# A minibinder on a tetratricopeptide repeat protein

The surface covered by this binder was a patch of helices and neighbouring loops on a tetratricopeptide repeat protein from Nitrospirota. An 80-residue minibinder laid its strands across that patch.

Target sequence: MIRHSPISQAATLGIACLLLGLSGCAADPYQQRADVVKSHVESFYDSLKTDRVESALHANHKIEAMATEMGESIRKRMQQPGMNQPDQEWALLKTTNETAAENWMALARYFTVKKQYDQARTTYQRVISTYRSTNNGSYADQATRGLKDLEMLTPAPSK

Starting binder: MIKVTVYVLKEVDGLPLVDEYQVELDEEGIADLRDLLRKYAEAIRSSNPNSETVVVNFEFGGNYIAIFLTHEDFEEILSE

Predicted complex (target, then binder):
């Protein structure tokens, strides 16, 4: 028997303050994961500012790994009884995908500025291949334009 | 007319990707949604009754789809 209702009568100390929506007192697990993604974005840009490409790659791969974990979590819940799923993880995964795509675009621009044109091209192609439909295709469209601009800078890919 | 948020989860090279759509349902779409909700209504009501929204999940064409409804729209659709 599940016998307790989470009726918040504020009978204890500061619990009423928590139940009134004080954000410092109630952890939001989706916000915590969003904050981790944000910290990886900060690491990504800090790495690019110091020309540490492998560290920037690692940071964005961590973001994609978090997306993989969220996708597995969603699929696992869909296989269980009860169909009313938490809605926040779907939105969080969407935002995480967009963030990773944006970082790949930033990396491609970084390679272009550094005249590492083969790596810029490969990075744009990754966005087109992987993120083709993300945000109604806007990242793939941007990457396609980036490739076109690169071809104007270079008559043929350098290897 | 009923506007719903639809999320589609797919995979590309092992990476899960979510796209979001706002969909206005025509009469056929509303009827299809009603049939789906009737099939799972008891499970939906019992599984997470205090959620902010009602999320209806199903698989179609190898993709997972989630339709997000307000509780008001959920009950209104079922009332027919």
């Amino acid at each position: 028997m599940i016998r307790h209702s989470p009726i918040s009568q504020a009978a204890t100390l500061g619990i009423a303050c928590l139940l009134l929506g004080l954000s410092g007192c109630a952890a939001d697990p989706y916000q915590q994961r969003a904050d981790v993604v944000k910290s990886h974005v900060e690491s990504f840009y800090d790495s690019l500012k110091t020309d540490r490409v492998e560290s920037a790659l690692h940071a964005n791969h961590k973001i994609e790994a978090m997306a993989t974990e969220m996708g597995e979590s969603i699929r696992k819940r869909m296989q269980q009884p009860g169909m009313n799923q938490p809605d926040q993880e779907w939105a969080l995964l969407k935002t995480t995908n967009e963030t990773a795509a944006e970082n790949w675009m930033a990396l491609a621009r970084y390679f272009t500025v550094k005249k590492q044109y083969d790596q810029a091209r490969t990075t744009y192609q990754r966005v087109i291949s992987t993120y083709r439909s993300t945000n109604n295709g806007s990242y793939a469209d941007q990457a396609t334009r980036g490739l076109k601009d690169l071809e104007m800078l270079t008559p043929a890919p350098s290897k | 007319m009923i506007k719903v948020t639809v999320y589609v989860l797919k995979e590309v090279d092992g990476l899960p990707l979510v796209d979001e759509y706002q969909v206005e349902l025509d009469e056929e779409g509303i009827a299809d949604l009603r049939d789906l909700l009737r099939k799972y209504a008891e499970a939906i009501r019992s599984s997470n009754p205090n959620s902010e929204t009602v999320v209806v999940n199903f698989e179609f064409g190898g993709n997972y789809i989630a339709i997000f409804l307000t509780h008001e729209d959920f009950e209104e659709i079922l009332s027919e």

Nothing here was measured: every structure and every outcome is a prediction. Each step made one mutation in the reference, the best design up to that point, and only a mutation that came out ahead was carried forward.

## L15S

L15S gave a poorer predicted binder. The leucine, on the binder's second strand, had rested against the target's E64 and Y131, whereas serine only grazed target T130. Binder E20 gained a hydrogen bond to target N135, but that apparently could not repay the lost packing.

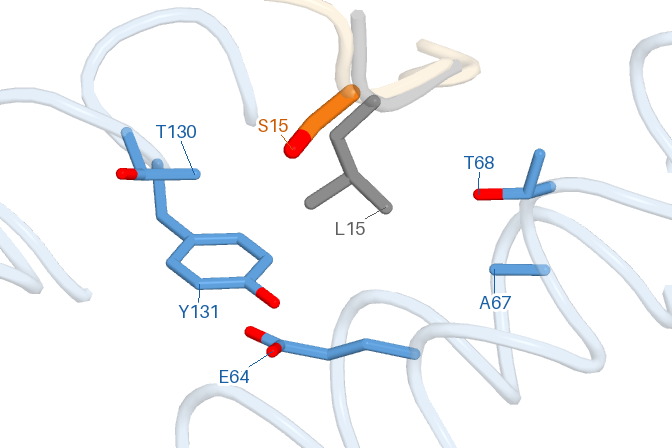
L15S, with the old side chain gray, the new one orange, and target E64, A67, T68, T130 and Y131 blue. Only one of the repeated predictions is pictured each time, with dashes for its possible hydrogen bonds; the text goes by what most predictions agree on, which may be fewer bonds.

## L9F

On the first strand, L9F came out behind in the prediction. Phenylalanine kept leucine's contacts with target I74 and W90 and added G71, R75 and L93. The wider contact did not explain the setback, though the rigid ring may have fitted this space less comfortably.

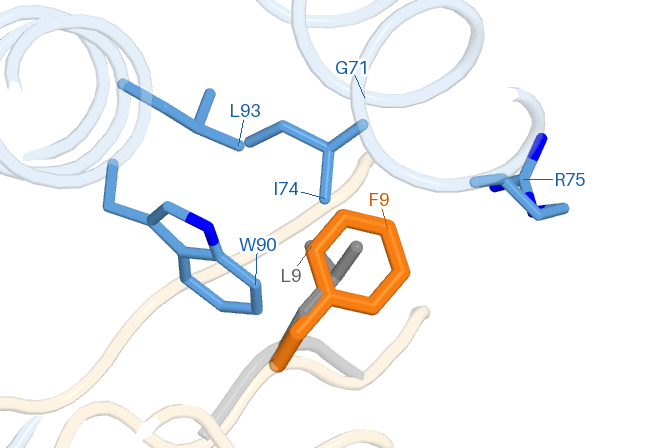
L9F beside target G71, I74, R75, W90 and L93.

## L17R

With L17R, on the second strand, the design became a far poorer predicted binder. Arginine still lay against target N97 and Y131, as leucine had, and added a hydrogen bond to the backbone of T130. Partly burying a charge probably cost more than that bond returned.

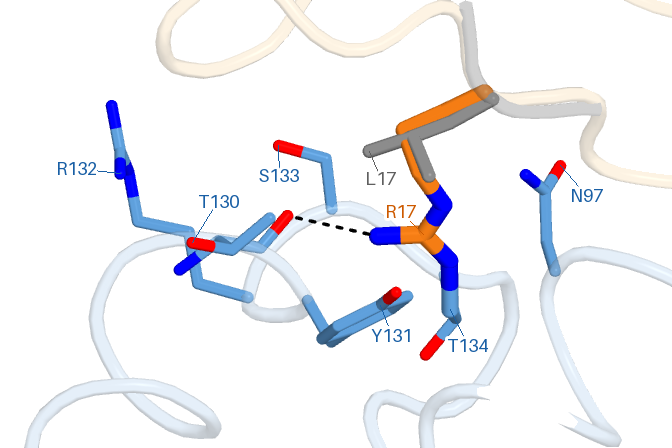
L17R with target N97 and T130 through T134.

## Y21M

Y21M left the prediction about level. Neither side chain at this second-strand position held a steady contact with the target, and a new hydrogen bond from binder N57 to target W90 brought no evident benefit.

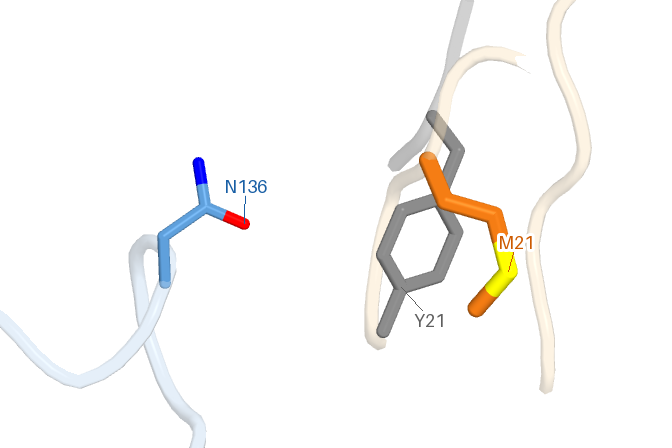
Y21M near target N136.

## V56L

On the fourth strand, V56L made little difference to predicted binding. Neither valine nor leucine engaged the target consistently, and the binder seemed to accommodate the extra carbon.

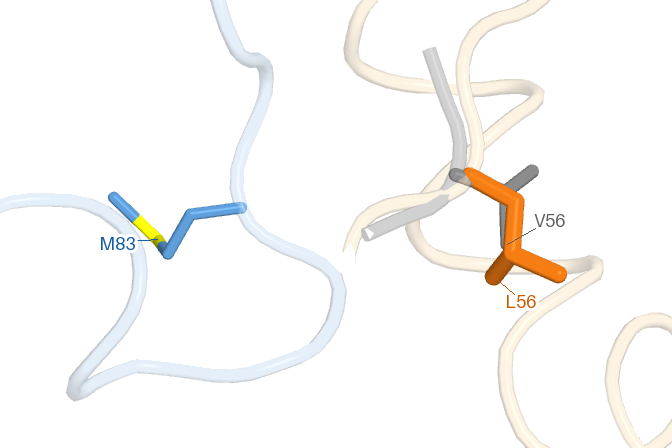
V56L near target M83.

## D19Q

D19Q fell behind the reference in the prediction. Like aspartate, glutamine at this second-strand position touched target S133 and hydrogen-bonded to it. Those contacts offered no explanation, leaving the lost negative charge as one possible cause.

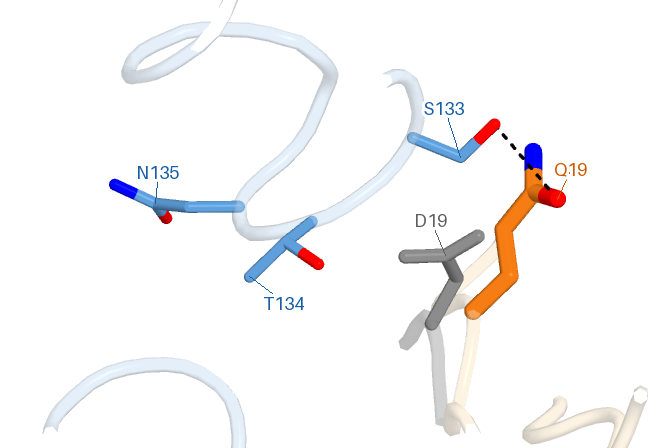
D19Q alongside target S133, T134 and N135.

## A41P

A41P produced a better predicted binder and became the reference. Neither alanine nor proline in this binder loop made steady contact with the target. Nearby, however, binder R45 gained hydrogen bonds to the backbone of target R77 and M78, and elsewhere binder D13 bonded to target S129. Proline restricts its own backbone, so it may have steered the following strand into a more favorable position.

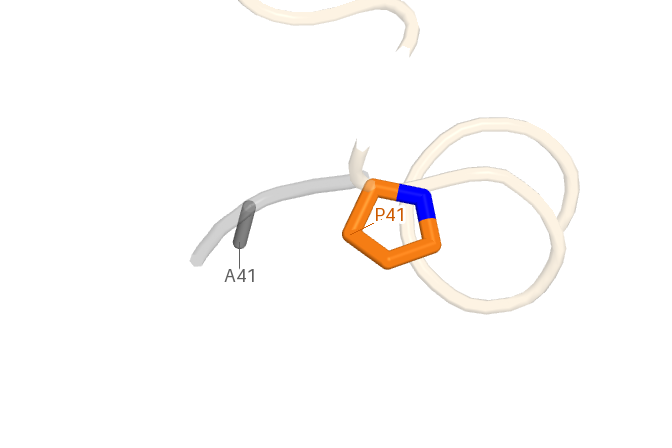
A41P, with the old binder laid onto the new pose and no target residue close enough to draw.

## Y7R

Y7R, on the first strand, roughly matched the new reference in the prediction. Arginine preserved tyrosine's packing against target W90 and A91 and formed a salt bridge with D87. Among other shifts, the salt bridge from binder E20 to target K94 disappeared, so gains and losses may have cancelled.

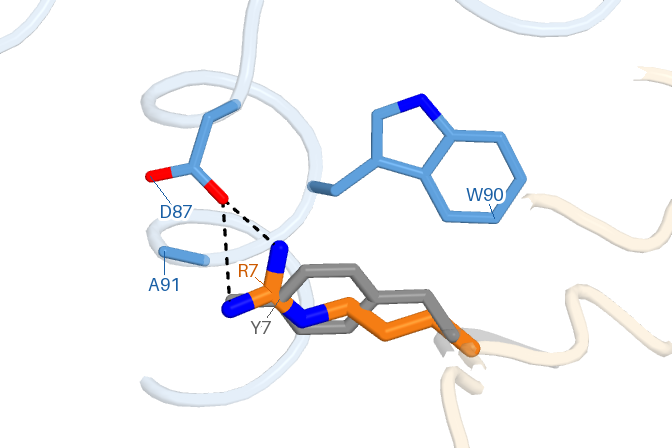
Y7R with target D87, W90 and A91.

## Y64P

Predicted binding held about steady with Y64P. On the fifth strand, proline met target R75 and M78 as tyrosine had, suggesting that the aromatic ring was dispensable. The backbone of binder G62 gained a hydrogen bond to target R75, while binder V18 lost contact with target W90.

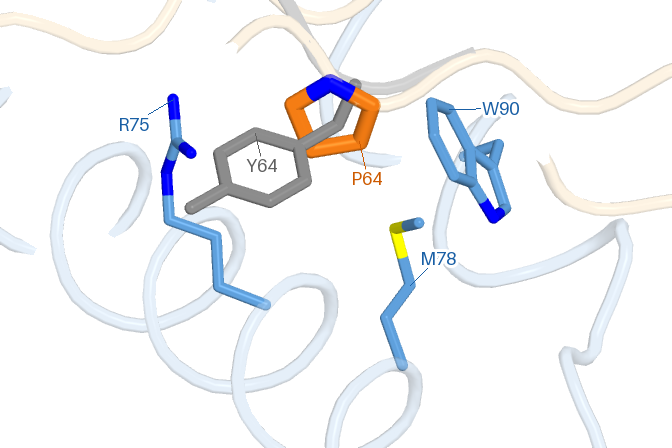
Y64P beside target R75, M78 and W90.

## D19E

D19E came out neither ahead nor behind in the prediction. In this reference, aspartate lay against target T134 and N135 and bonded to their backbone; glutamate turned to S133 instead. Since glutamine had done harm, charge perhaps mattered more than length, although the two steps had different references.

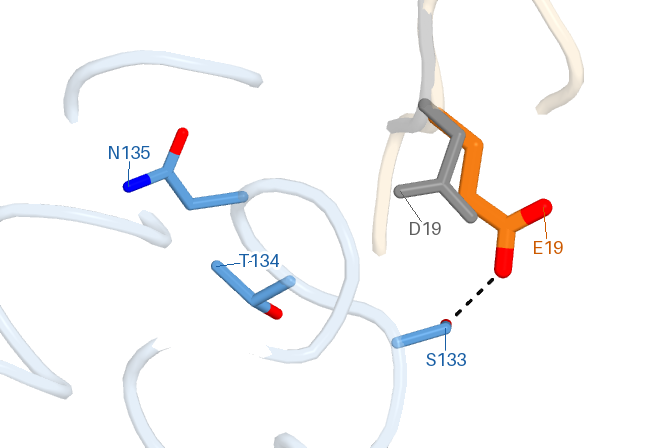
D19E alongside target S133, T134 and N135.

## D13N

In a binder loop, D13N yielded a comparable predicted binder. Aspartate had hydrogen-bonded to target S129 and T130, and asparagine kept both partners, reaching S129 through its backbone. A neutral polar group evidently served about as well.

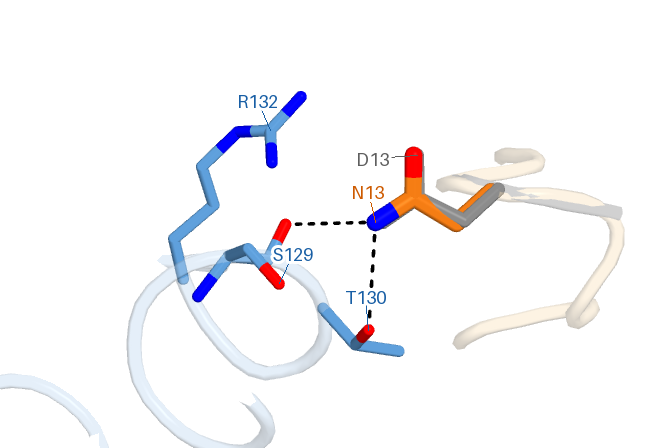
D13N with target S129, T130 and R132.

## A66R

A66R, on the fifth strand, made a poorer predicted binder. Alanine had sat against target W90. Arginine retained that contact, bonded to the backbone of target Q85 and formed a salt bridge with D87. Meanwhile binder R45 lost contacts with target R77, M78 and M83, suggesting that the long side chain disturbed a more valuable arrangement.

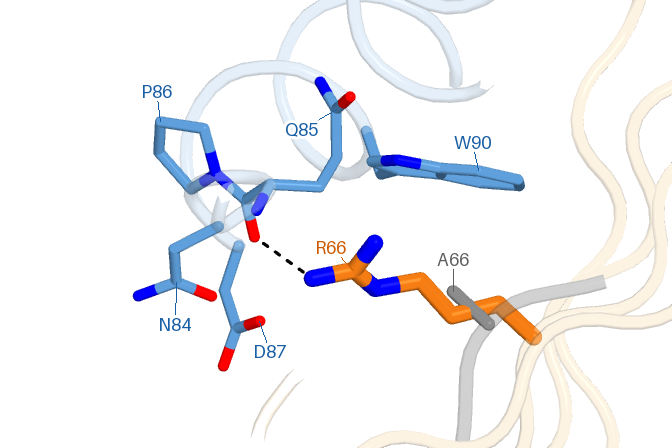
A66R among target N84, Q85, P86, D87 and W90.

## L17P

L17P came out far behind in the prediction. Proline gave up leucine's packing against target Y131 and only brushed N97, while neighbouring binder V18 lost its backbone hydrogen bond to N97. Proline lacks an amide hydrogen and fits strands poorly, so it probably distorted this segment as well as removing hydrophobic contact.

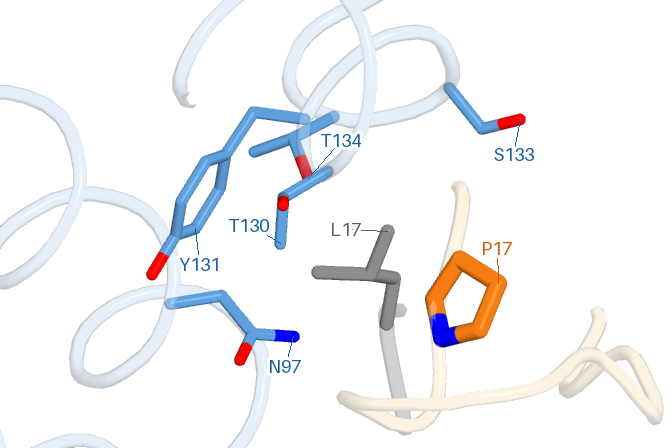
L17P with target N97, T130, Y131, S133 and T134.

## Y21R

The prediction was essentially unchanged by Y21R. Tyrosine touched target N135 in this reference, and arginine found no lasting partner. Together with the methionine step, this suggested that binder position 21 contributed little.

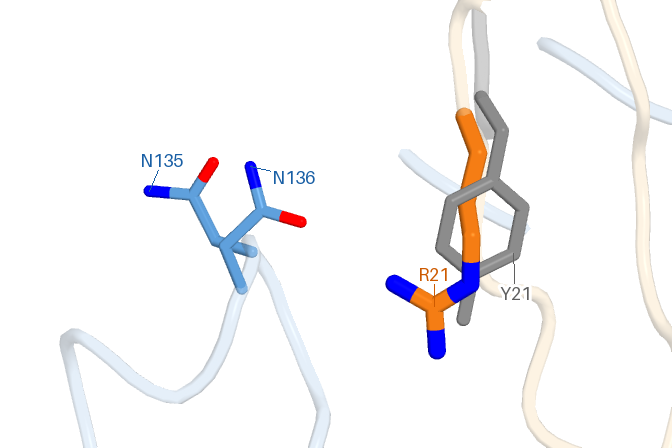
Y21R near target N135 and N136.

## L15F

L15F came out ahead in the prediction and joined A41P in the reference. Phenylalanine kept leucine's contacts with target E64 and Y131 and extended to A67 and T130. Serine had shed packing here and fallen behind, so both results pointed to a site that rewarded a broad hydrophobic side chain.

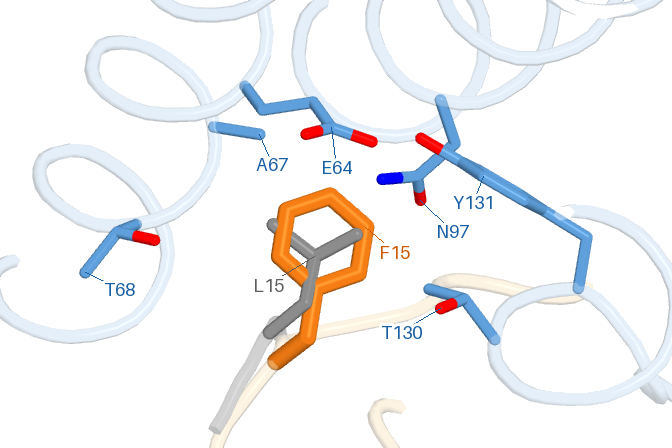
L15F among target E64, A67, T68, N97, T130 and Y131.

## L37W

L37W, in the binder's first helix, gave a far poorer predicted binder. Neither residue had a steady target contact, yet binder D19, R45 and S47 lost contacts with target N135, M78 and D87, respectively. The bulky indole may have upset the binder's own packing and shifted its binding face.

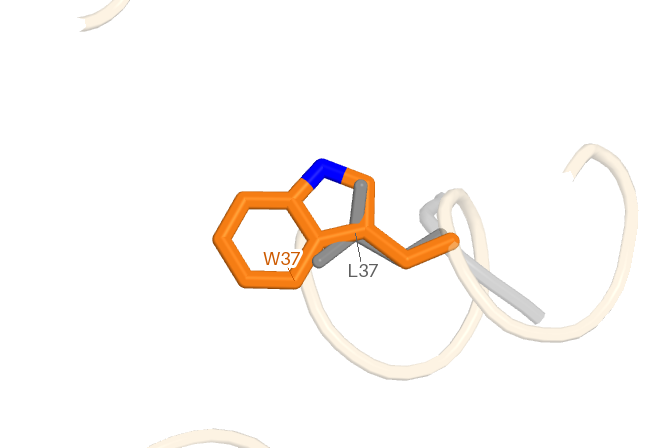
L37W, with no target residue close enough to draw.

## S46F

On the third strand, S46F ended about even with the reference in the prediction. Both residues hydrogen-bonded to target Q85, backbone to backbone, which probably explained why such different side chains were tolerated.

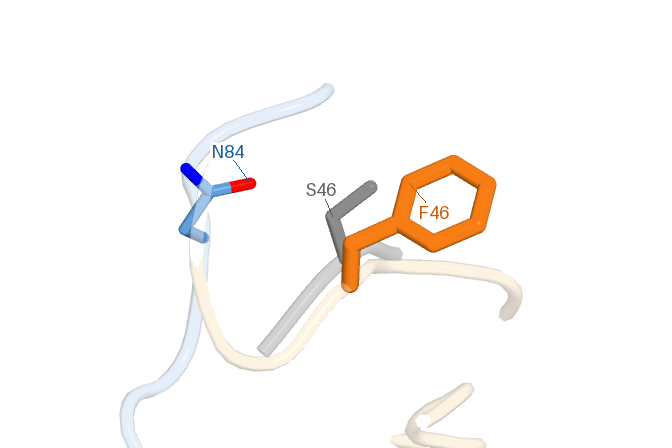
S46F near target N84.

## I44Y

I44Y put the design behind in the prediction. This third-strand isoleucine had touched target N84 in the starting design, but by now it had no steady partner, and neither did tyrosine. Binder R45 lost its hold on target R77 and M78, so the larger ring may have displaced its neighbour.

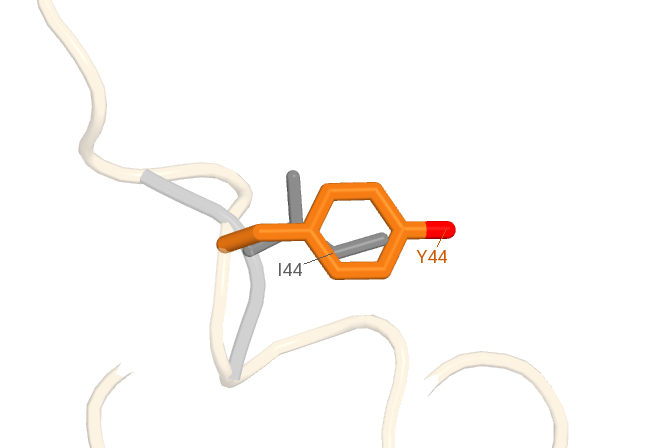
I44Y, with no target residue near enough to show.

## The design with A41P and L15F

The best design carried A41P and L15F. It was a far better predicted binder than the start, and its interface was modelled with confidence.

Final binder: MIKVTVYVLKEVDGFPLVDEYQVELDEEGIADLRDLLRKYPEAIRSSNPNSETVVVNFEFGGNYIAIFLTHEDFEEILSE

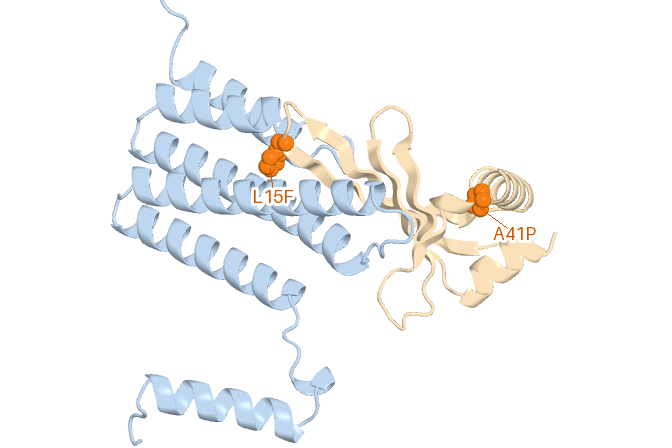
The whole final complex, with the target pale blue, the binder pale orange, and the side chains changed by A41P and L15F as orange spheres.

## What the predictions favored

The predictions favored a hydrophobic second strand on the binder: phenylalanine at 15 against target E64, A67, T130 and Y131, and leucine at 17 against target N97 and Y131. On either side of that leucine, binder P16 and V18 offered backbone hydrogen bonds to target N97. Around target W90, binder L9 and A66 fared better than the larger replacements tried.

Polar contacts framed this centre. Proline at binder position 41 appeared to help R45 reach the target backbone at R77, M78, Q80 and M83, and an acidic residue seemed preferable at binder position 19. Binder E11 and E20 formed salt bridges with target R75 and K94, though neither was mutated. Binder positions 7, 13, 21, 46, 56 and 64 tolerated the substitutions tried.

In the binder, the predictions argued against serine at 15, arginine or proline at 17, glutamine at 19, and added bulk at 9, 37, 44 or 66. Extra contacts alone did not ensure a better predicted binder; they appeared most useful when the existing packing and backbone hydrogen bonds survived.